# Minibinder design against bacteriophage N4 adsorption protein B

The target is a Planctomycetota protein annotated as bacteriophage N4 adsorption protein B, possibly a single domain of it.

Target sequence: MNHPFVKYLMERDLIPHTTSRHLNGKTCLVREPLGMIAVGHGMLDSSQIDMILDRQRESSERFGEIAISLGFLTPEQVRTLIKIQEFRAASVLAEALALAGVLRYEDAVRYLGAFLAGDEELISMVANP

The starting design is a 63-residue minibinder with two helices joined by a loop.

Starting sequence: MPDEEDLTYEELLELFQRSIRDAFAEYRASGGGDWRALNAIFRDIFDEFLDRVTRAARRRRRR

Predicted structure:
């Protein structure tokens, strides 16, 4: 499954579709666990993480769902954590695409900005190649 | 004008998106070129967004 940023670029024909196949395995390596993000921002402590992980071994529920059910996080906090996880990975992927020569640096910056802000006008400002 | 401390999630998301657009506009106006500086600014904006959501959640718990 492609990272949302890679899917965003493919849907708009901004990267070759063969690029998406090469990136599939790498998206797992760039995805920061939600628990680590939450601890870094003082939203959860280590004992709360342990409780969530213990529950996760006993169920098919995701980390965020368990955090909400245990009362440790609100749905808004979980939605934001997921967005931040997505955005941090998108930044890493955009840089990787630029370094690999798949995108020009300026285009990687613009497409990342459009993805992060939800603003398609940033893409339309690209000069026709 | 609404108190920033009582902003909804949707309003906080809109502030985040505006902050990203503003940072990109300044990057372009400066002539671009320094990707690492722009990424550092984006990560600061990410952190502020998450901190604001957390502060709003803590205020609701006190009530």
């Amino acid at each position: 499954m492609n990272h949302p940023f890679v899917k965003y670029l493919m849907e708009r024909d901004l990267i070759p579709h063969t690029t998406s196949r090469h990136l599939n395995g790498k998206t797992c390596l760039v995805r920061e666990p939600l628990g680590m993000i939450a601890v870094g921002h003082g939203m959860l402590d280590s004992s709360q993480i342990d409780m969530i992980l213990d529950r996760q071994r006993e169920s098919s529920e995701r980390f965020g769902e368990i955090a909400i059910s245990l009362g440790f996080l609100t749905p808004e906090q979980v939605r934001t954590l997921i967005k931040i996880q997505e955005f941090r990975a998108a930044s890493v992927l955009a840089e990787a695409l630029a370094l690999a020569g798949v995108l020009r640096y300026e285009d990687a910056v613009r497409y990342l900005g459009a993805f992060l802000a939800g603003d398609e006008e940033l893409i339309s400002m690209v000069a026709n190649p | 004008m609404p108190d920033e401390e009582d902003l909804t999630y949707e309003e906080l998301l809109e502030l985040f998106q505006r902050s990203i657009r503003d940072a990109f506009a300044e990057y372009r106006a400066s002539g671009g070129g320094d990707w690492r500086a722009l990424n550092a600014i984006f990560r600061d904006i990410f952190d502020e967004f998450l901190d604001r959501v957390t502060r709003a959640a803590r205020r609701r718990r006190r009530r």

The site is mostly helical, with hydrophobic target residues such as I84, F87, V109 and L116 among polar ones such as H41, R88 and D119. All structures and binding changes here come from computer prediction, not laboratory measurement. Each mutant is compared with the working design, the best so far, and substitutions always refer to the binder.

## 1. Y27H, L38A, D51Y

Y27 in helix 1 rests on target V109. In helix 2, L38 grazes the same valine and D51 hydrogen-bonds to target H41.

The mutant underperforms the starting design in silico and is dropped. It cannot be placed reliably on the target. Thinner hydrophobic cover over V109 may be responsible, though D51Y could contribute.

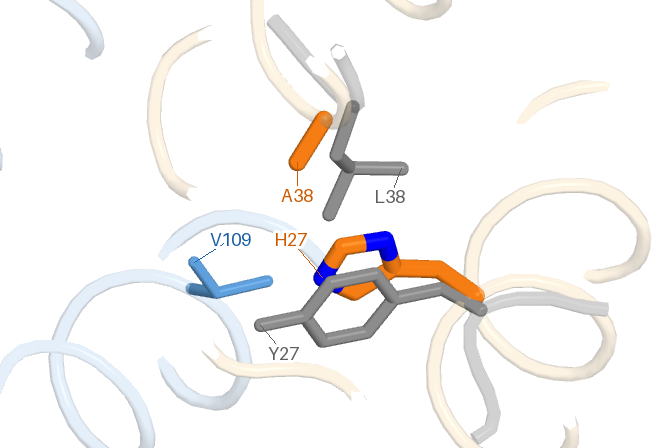
Y27H and L38A near target V109, with old side chains gray, new ones orange and target residues blue. The close-ups each come from a single predicted structure, whose polar contacts are dashed; the text counts only contacts that most of the models share.

## 2. I20V, R28L, F42L

In helix 1, I20 contacts target L116 and A117, while R28 only brushes target M125. F42 in helix 2 lies against target L112 and L116.

This combination outperforms by a wide margin in silico and becomes the working design. V20 meets target G113 and L116, L42 retains L116, and L28 settles against target E106, V109 and R110. Leucine may suit this spot by covering V109 without bringing a positive charge near R110, but no substitution is isolated.

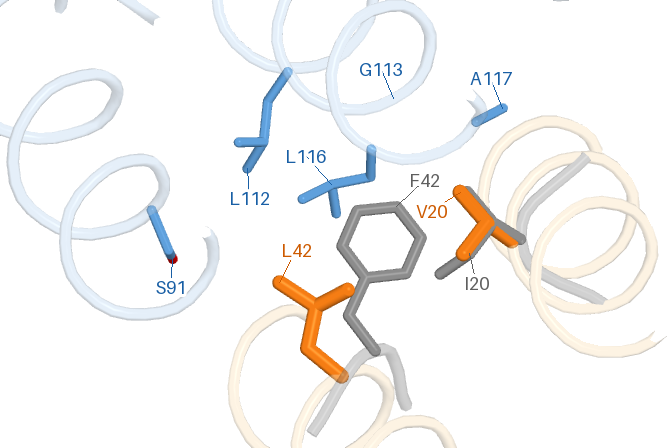
I20V and F42L with target S91, L112, G113, L116 and A117.

## 3. Q17S, R21I

Q17 hydrogen-bonds to the backbone of target A117, and R21, a turn further along helix 1, touches target A117 and L122.

The pair is expected to hurt binding badly and is discarded. No dependable pose emerges. Two shorter side chains may leave this edge of the site poorly held.

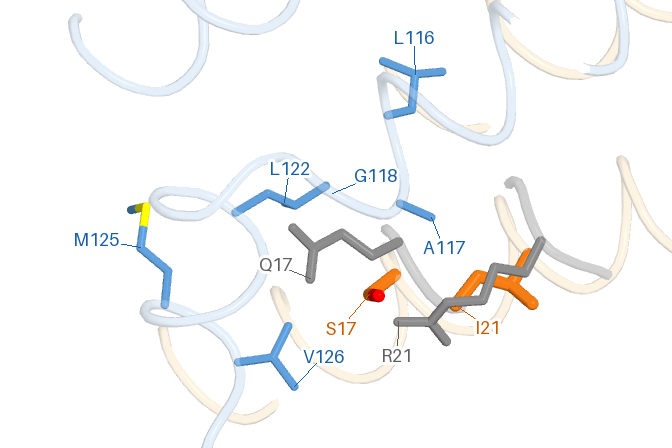
Q17S and R21I near target L116, A117 and L122.

## 4. V20M, L42E

V20 and L42 meet target L116 from opposite binder helices, and V20 also touches target G113.

Predicted binding is about level, so the working design stays. Both new residues contact L116, and E42 hydrogen-bonds to target S91. That polar partner may explain why a charge is tolerated beside a hydrophobic patch.

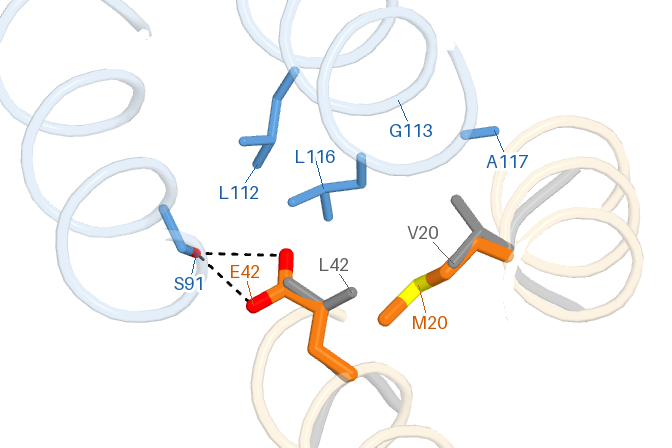
V20M and L42E with target S91, G113 and L116.

## 5. V20R, D51T

V20 sits against target G113 and L116, while D51 has no consistent target contact at this stage.

The mutant underperforms severely in silico and is set aside. Its placement is uncertain. Arginine is the likelier cause, since it puts a long, charged side chain on a nonpolar surface.

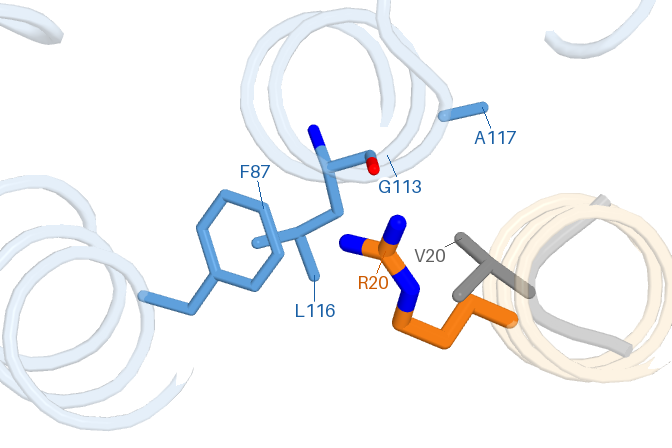
V20R, overlaid on the earlier design's pose, with target F87, G113, L116 and A117.

## 6. F16Y, A57I

F16 in helix 1 contacts target F87. A57, late in helix 2, touches target T74.

These substitutions are expected to hurt substantially, and neither is kept. Y16 still meets F87 and I57 adds target Q77, but binder T54 loses its hydrogen bond to Q77. Isoleucine may crowd this end, although the contacts do not fully explain so large a drop.

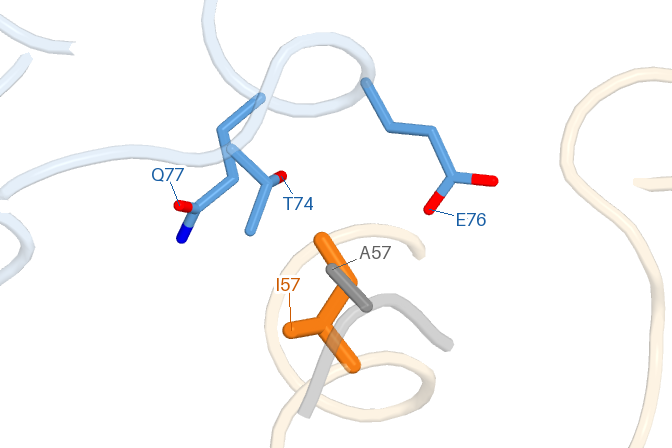
A57I beside target T74, E76 and Q77.

## 7. F24V, F49W

F24 in helix 1 spans target V109, L112, G113 and L116. F49 in helix 2 reaches only target T80.

The mutant outperforms in silico and takes over as the working design. V24 makes only glancing contact, while W49 extends across target T80, K83, I84 and F87. The larger indole ring plausibly drives the gain by covering more hydrophobic surface, though the smaller valine may also ease the fit.

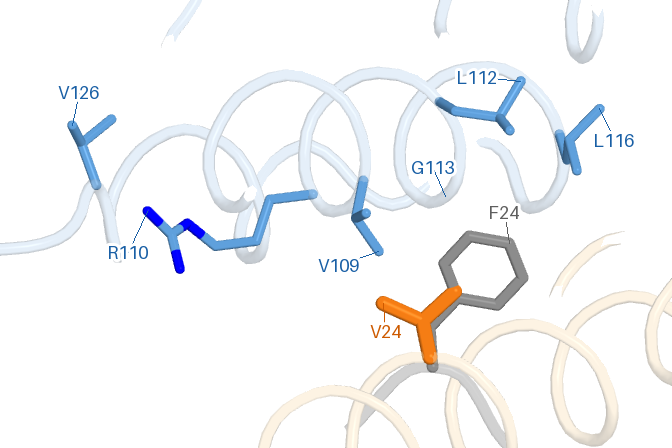
F24V with target V109, R110, L112, G113 and L116.

## 8. F16V, L28F

F16 leans on target F87, and L28 on target E106, V109 and R110.

Little changes in silico, and the pair is not adopted. V16 has no lasting target contact, while F28 keeps leucine's partners and adds target M125 and A127. A loss and a gain may cancel, or neither may matter much.

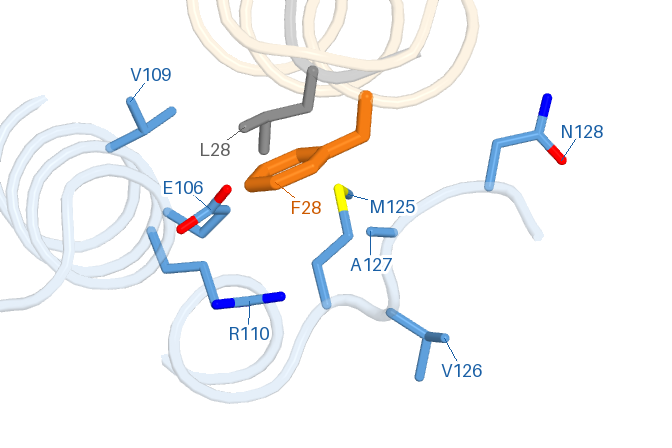
L28F with target E106, V109, R110, M125 and A127.

## 9. Y9D, Q17R, G33D

Y9, early in helix 1, contacts target E76 and R79 and hydrogen-bonds to target T80. Q17 bonds to the backbone of target A117, and G33 in the loop skims target Y105.

The mutant roughly matches the working design in silico and does not replace it. D9 sits near the like-charged E76, R17 touches A117 without the hydrogen bond, and D33 remains marginal. Neither lost hydrogen bond appears essential.

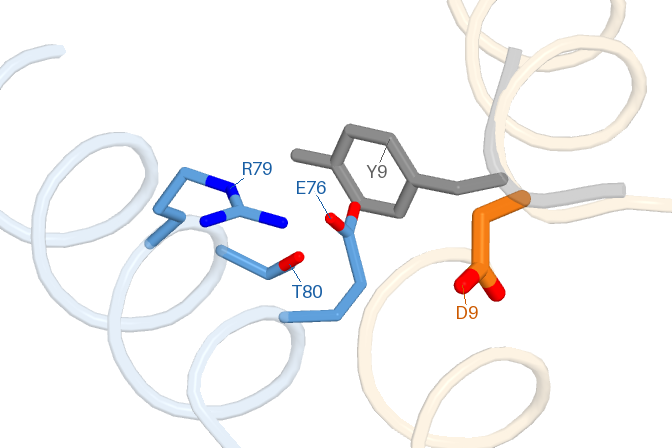
Y9D beside target E76, R79 and T80.

## 10. Q17E, L38N, L50K

Q17 bonds to the backbone of target A117 and L38 contacts target V109. L50 in helix 2 is nestled among target H41, M43, T80, L81 and I84.

The set is expected to hurt greatly and is rejected. The prediction finds no trustworthy arrangement. Burying lysine in a largely hydrophobic pocket is probably costly, and the other substitutions may add to the penalty.

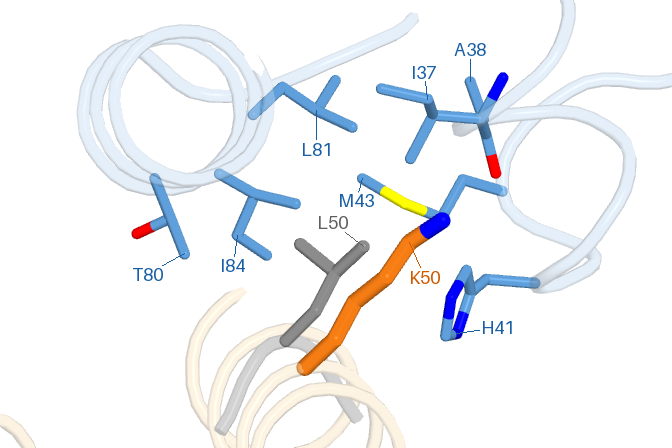
L50K, overlaid on the earlier design's pose, among target H41, M43, T80, L81 and I84.

## 11. L38A, L42Y

In helix 2, L38 touches target V109 and L42 touches target L116.

This mutant underperforms in silico, leaving the working design in place. The binder shifts, with Y42 hydrogen-bonding to the backbone of target V109 and G113. A38 still reaches V109, but binder L28 no longer does. The new bonds may not repay the disturbed packing.

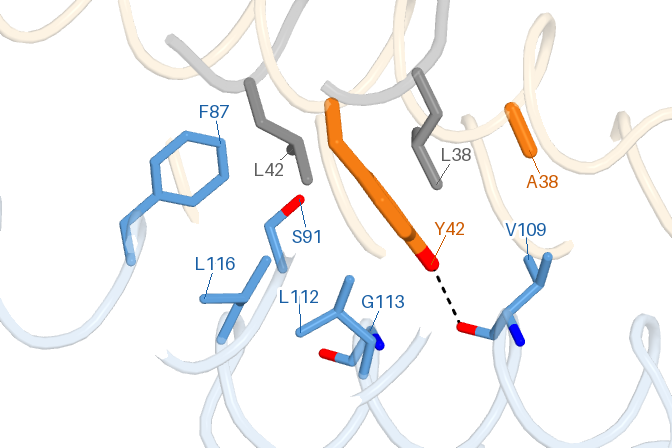
L42Y and L38A with target V109, L112, G113 and L116.

## 12. Q17W, W35Y

Q17 bonds to the backbone of target A117. W35, at the start of helix 2, lies among target A94, E95, Y105, A108 and V109.

The mutant underperforms heavily in silico and is not kept. W17 touches A117, while Y35 hydrogen-bonds to target S91 but loses A94 and A108. Tyrosine probably fills this pocket less completely, although Q17W may share the cost.

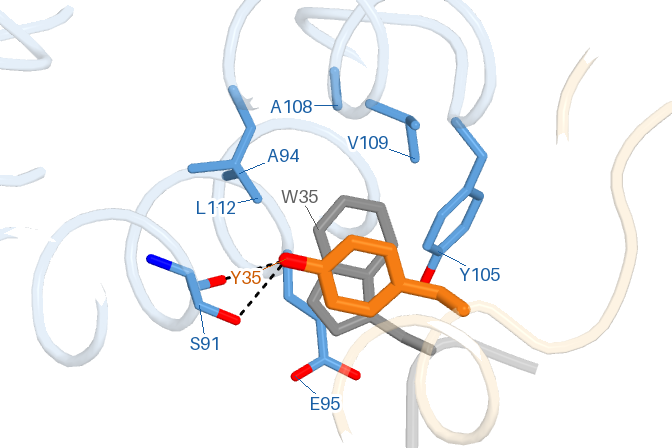
W35Y with target S91, A94, E95, Y105, A108 and V109.

## 13. V20H, D34L, R58S

V20 contacts target L116 and A117. D34 in the loop just reaches target Y105, and R58 in helix 2 grazes target G42 and M43.

Together they are expected to hurt sharply and are discarded. L34 rests on Y105 and S58 has no steady partner. H20 leaves valine's patch and only brushes target L99 and A100, while binder Y9 and F16 lose contacts. As with arginine, a bulky polar residue at position 20 may unseat helix 1.

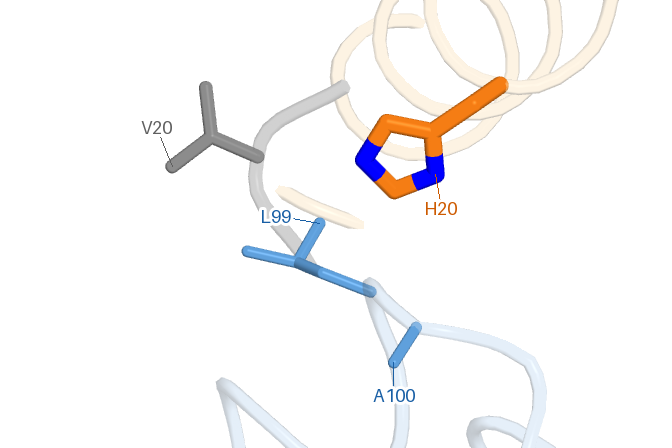
V20H near target L99 and A100, with the old binder overlaid on the new pose.

## 14. Y9F, D51E

Y9 contacts target E76 and R79 and hydrogen-bonds to target T80. D51 only skirts target H41.

The effect on predicted binding is about neutral, and the working design stands. F9 keeps E76 and R79, while E51 finds no regular partner. The bond to T80 again looks dispensable.

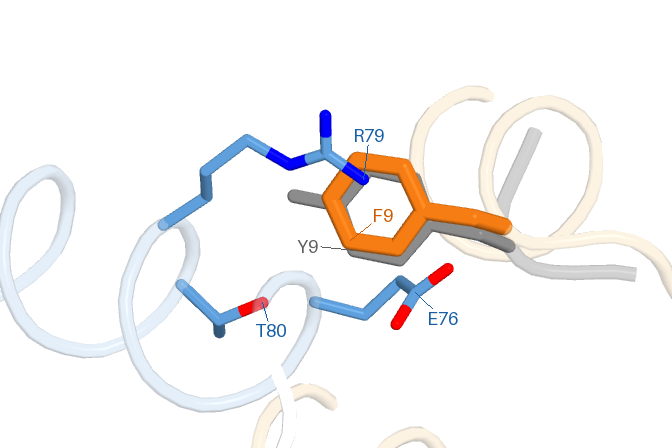
Y9F with target E76, R79 and T80.

## 15. G33R, F46M

G33 makes faint contact with target Y105. F46, midway along helix 2, meets target I84, F87, R88 and L116.

The pair is expected to help binding and is carried forward as the working design. R33 lies against Y105 and forms a salt bridge with target E106, while M46 keeps all of phenylalanine's partners except L116. The added charge pair is a plausible cause, though flexible methionine may also fit better.

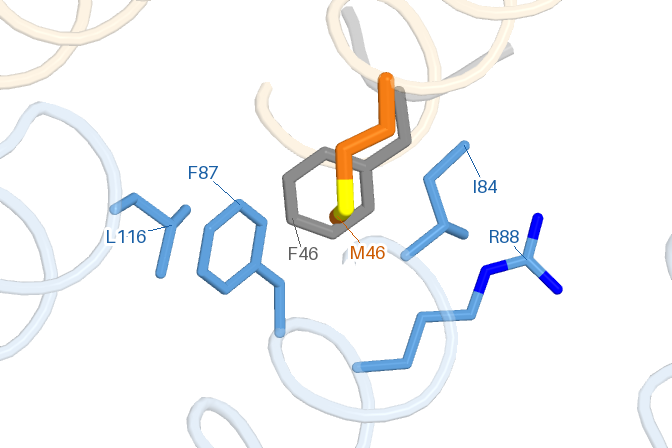
F46M with target I84, F87, R88 and L116.

## 16. Q17N, R21E

Q17 bonds to the backbone of target A117. R21 touches target L122 and now forms a salt bridge with target D119.

The mutant underperforms in silico and is dropped. N17 touches A117 without the hydrogen bond, and E21 places a negative charge beside D119. That repulsion is the likelier explanation, since earlier mutants lose the A117 bond without apparent cost.

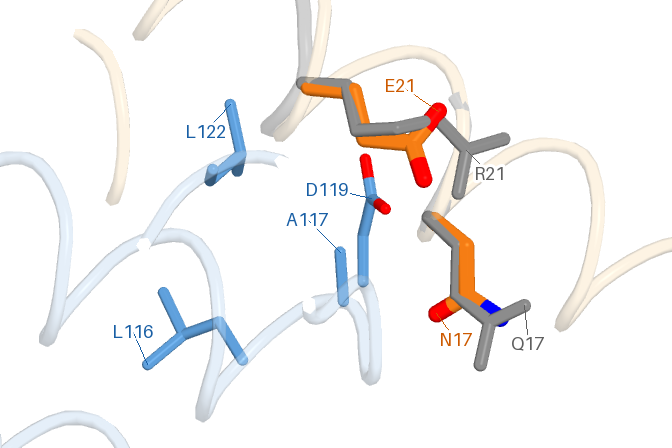
R21E and Q17N with target L116, A117, D119 and L122.

## 17. L28D, W49V, L50K

L28 contacts target E106, V109 and R110. W49 covers target T80, K83, I84 and F87, and L50 fills the neighboring pocket by target M43 and L81.

These substitutions are expected to hurt severely, and none is retained. The binder moves: D28 forms a salt bridge with R110, V49 loses steady contact, and K50 sits by target H41, close to the like-charged target R88. One salt bridge probably cannot offset so much lost hydrophobic packing.

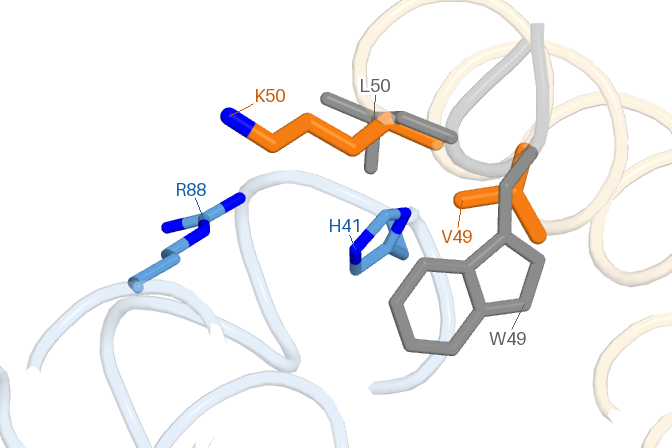
L50K and W49V near target H41 and R88, with the old binder overlaid on the new pose.

## The final design and what the predictions favor

The best design is mutant 15, which carries I20V, F24V, R28L, G33R, F42L, F46M and F49W. It far outperforms the start in silico, and its interface is predicted with confidence.

Final sequence: MPDEEDLTYEELLELFQRSVRDAVAEYLASGGRDWRALNAILRDIMDEWLDRVTRAARRRRRR

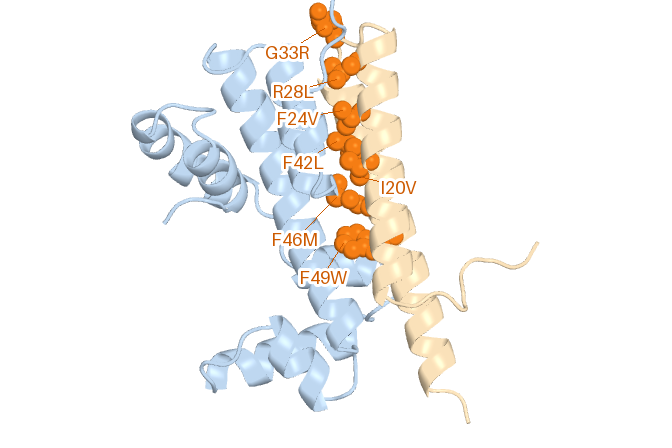
The final complex, with the target pale blue, the binder pale orange and side chains that differ from the start as orange spheres.

Every mutant combines substitutions, so preferences at single positions are inferences. The predictions favor a hydrophobic core on binder helix 2: W35 in the pocket by target A94 and Y105, M46 and W49 over target I84 and F87, and L50 by target M43 and L81. Around target V109 and L116, they favor nonpolar side chains at binder positions 20 (valine or methionine), 28 (leucine or phenylalanine) and 38 (leucine). At the edges, they favor binder R21 opposite target D119 and binder R33 opposite target E106.

Binder position 9 appears permissive, and position 42 accepts leucine or, alongside M20, glutamate. The substitutions to avoid are those that put arginine or histidine at 20, lysine at 50 or an acid at 21, or that shrink the side chains at 35, 38 or 49. On this target, the predictions generally favor keeping hydrophobic contact over trading it for a new polar bond.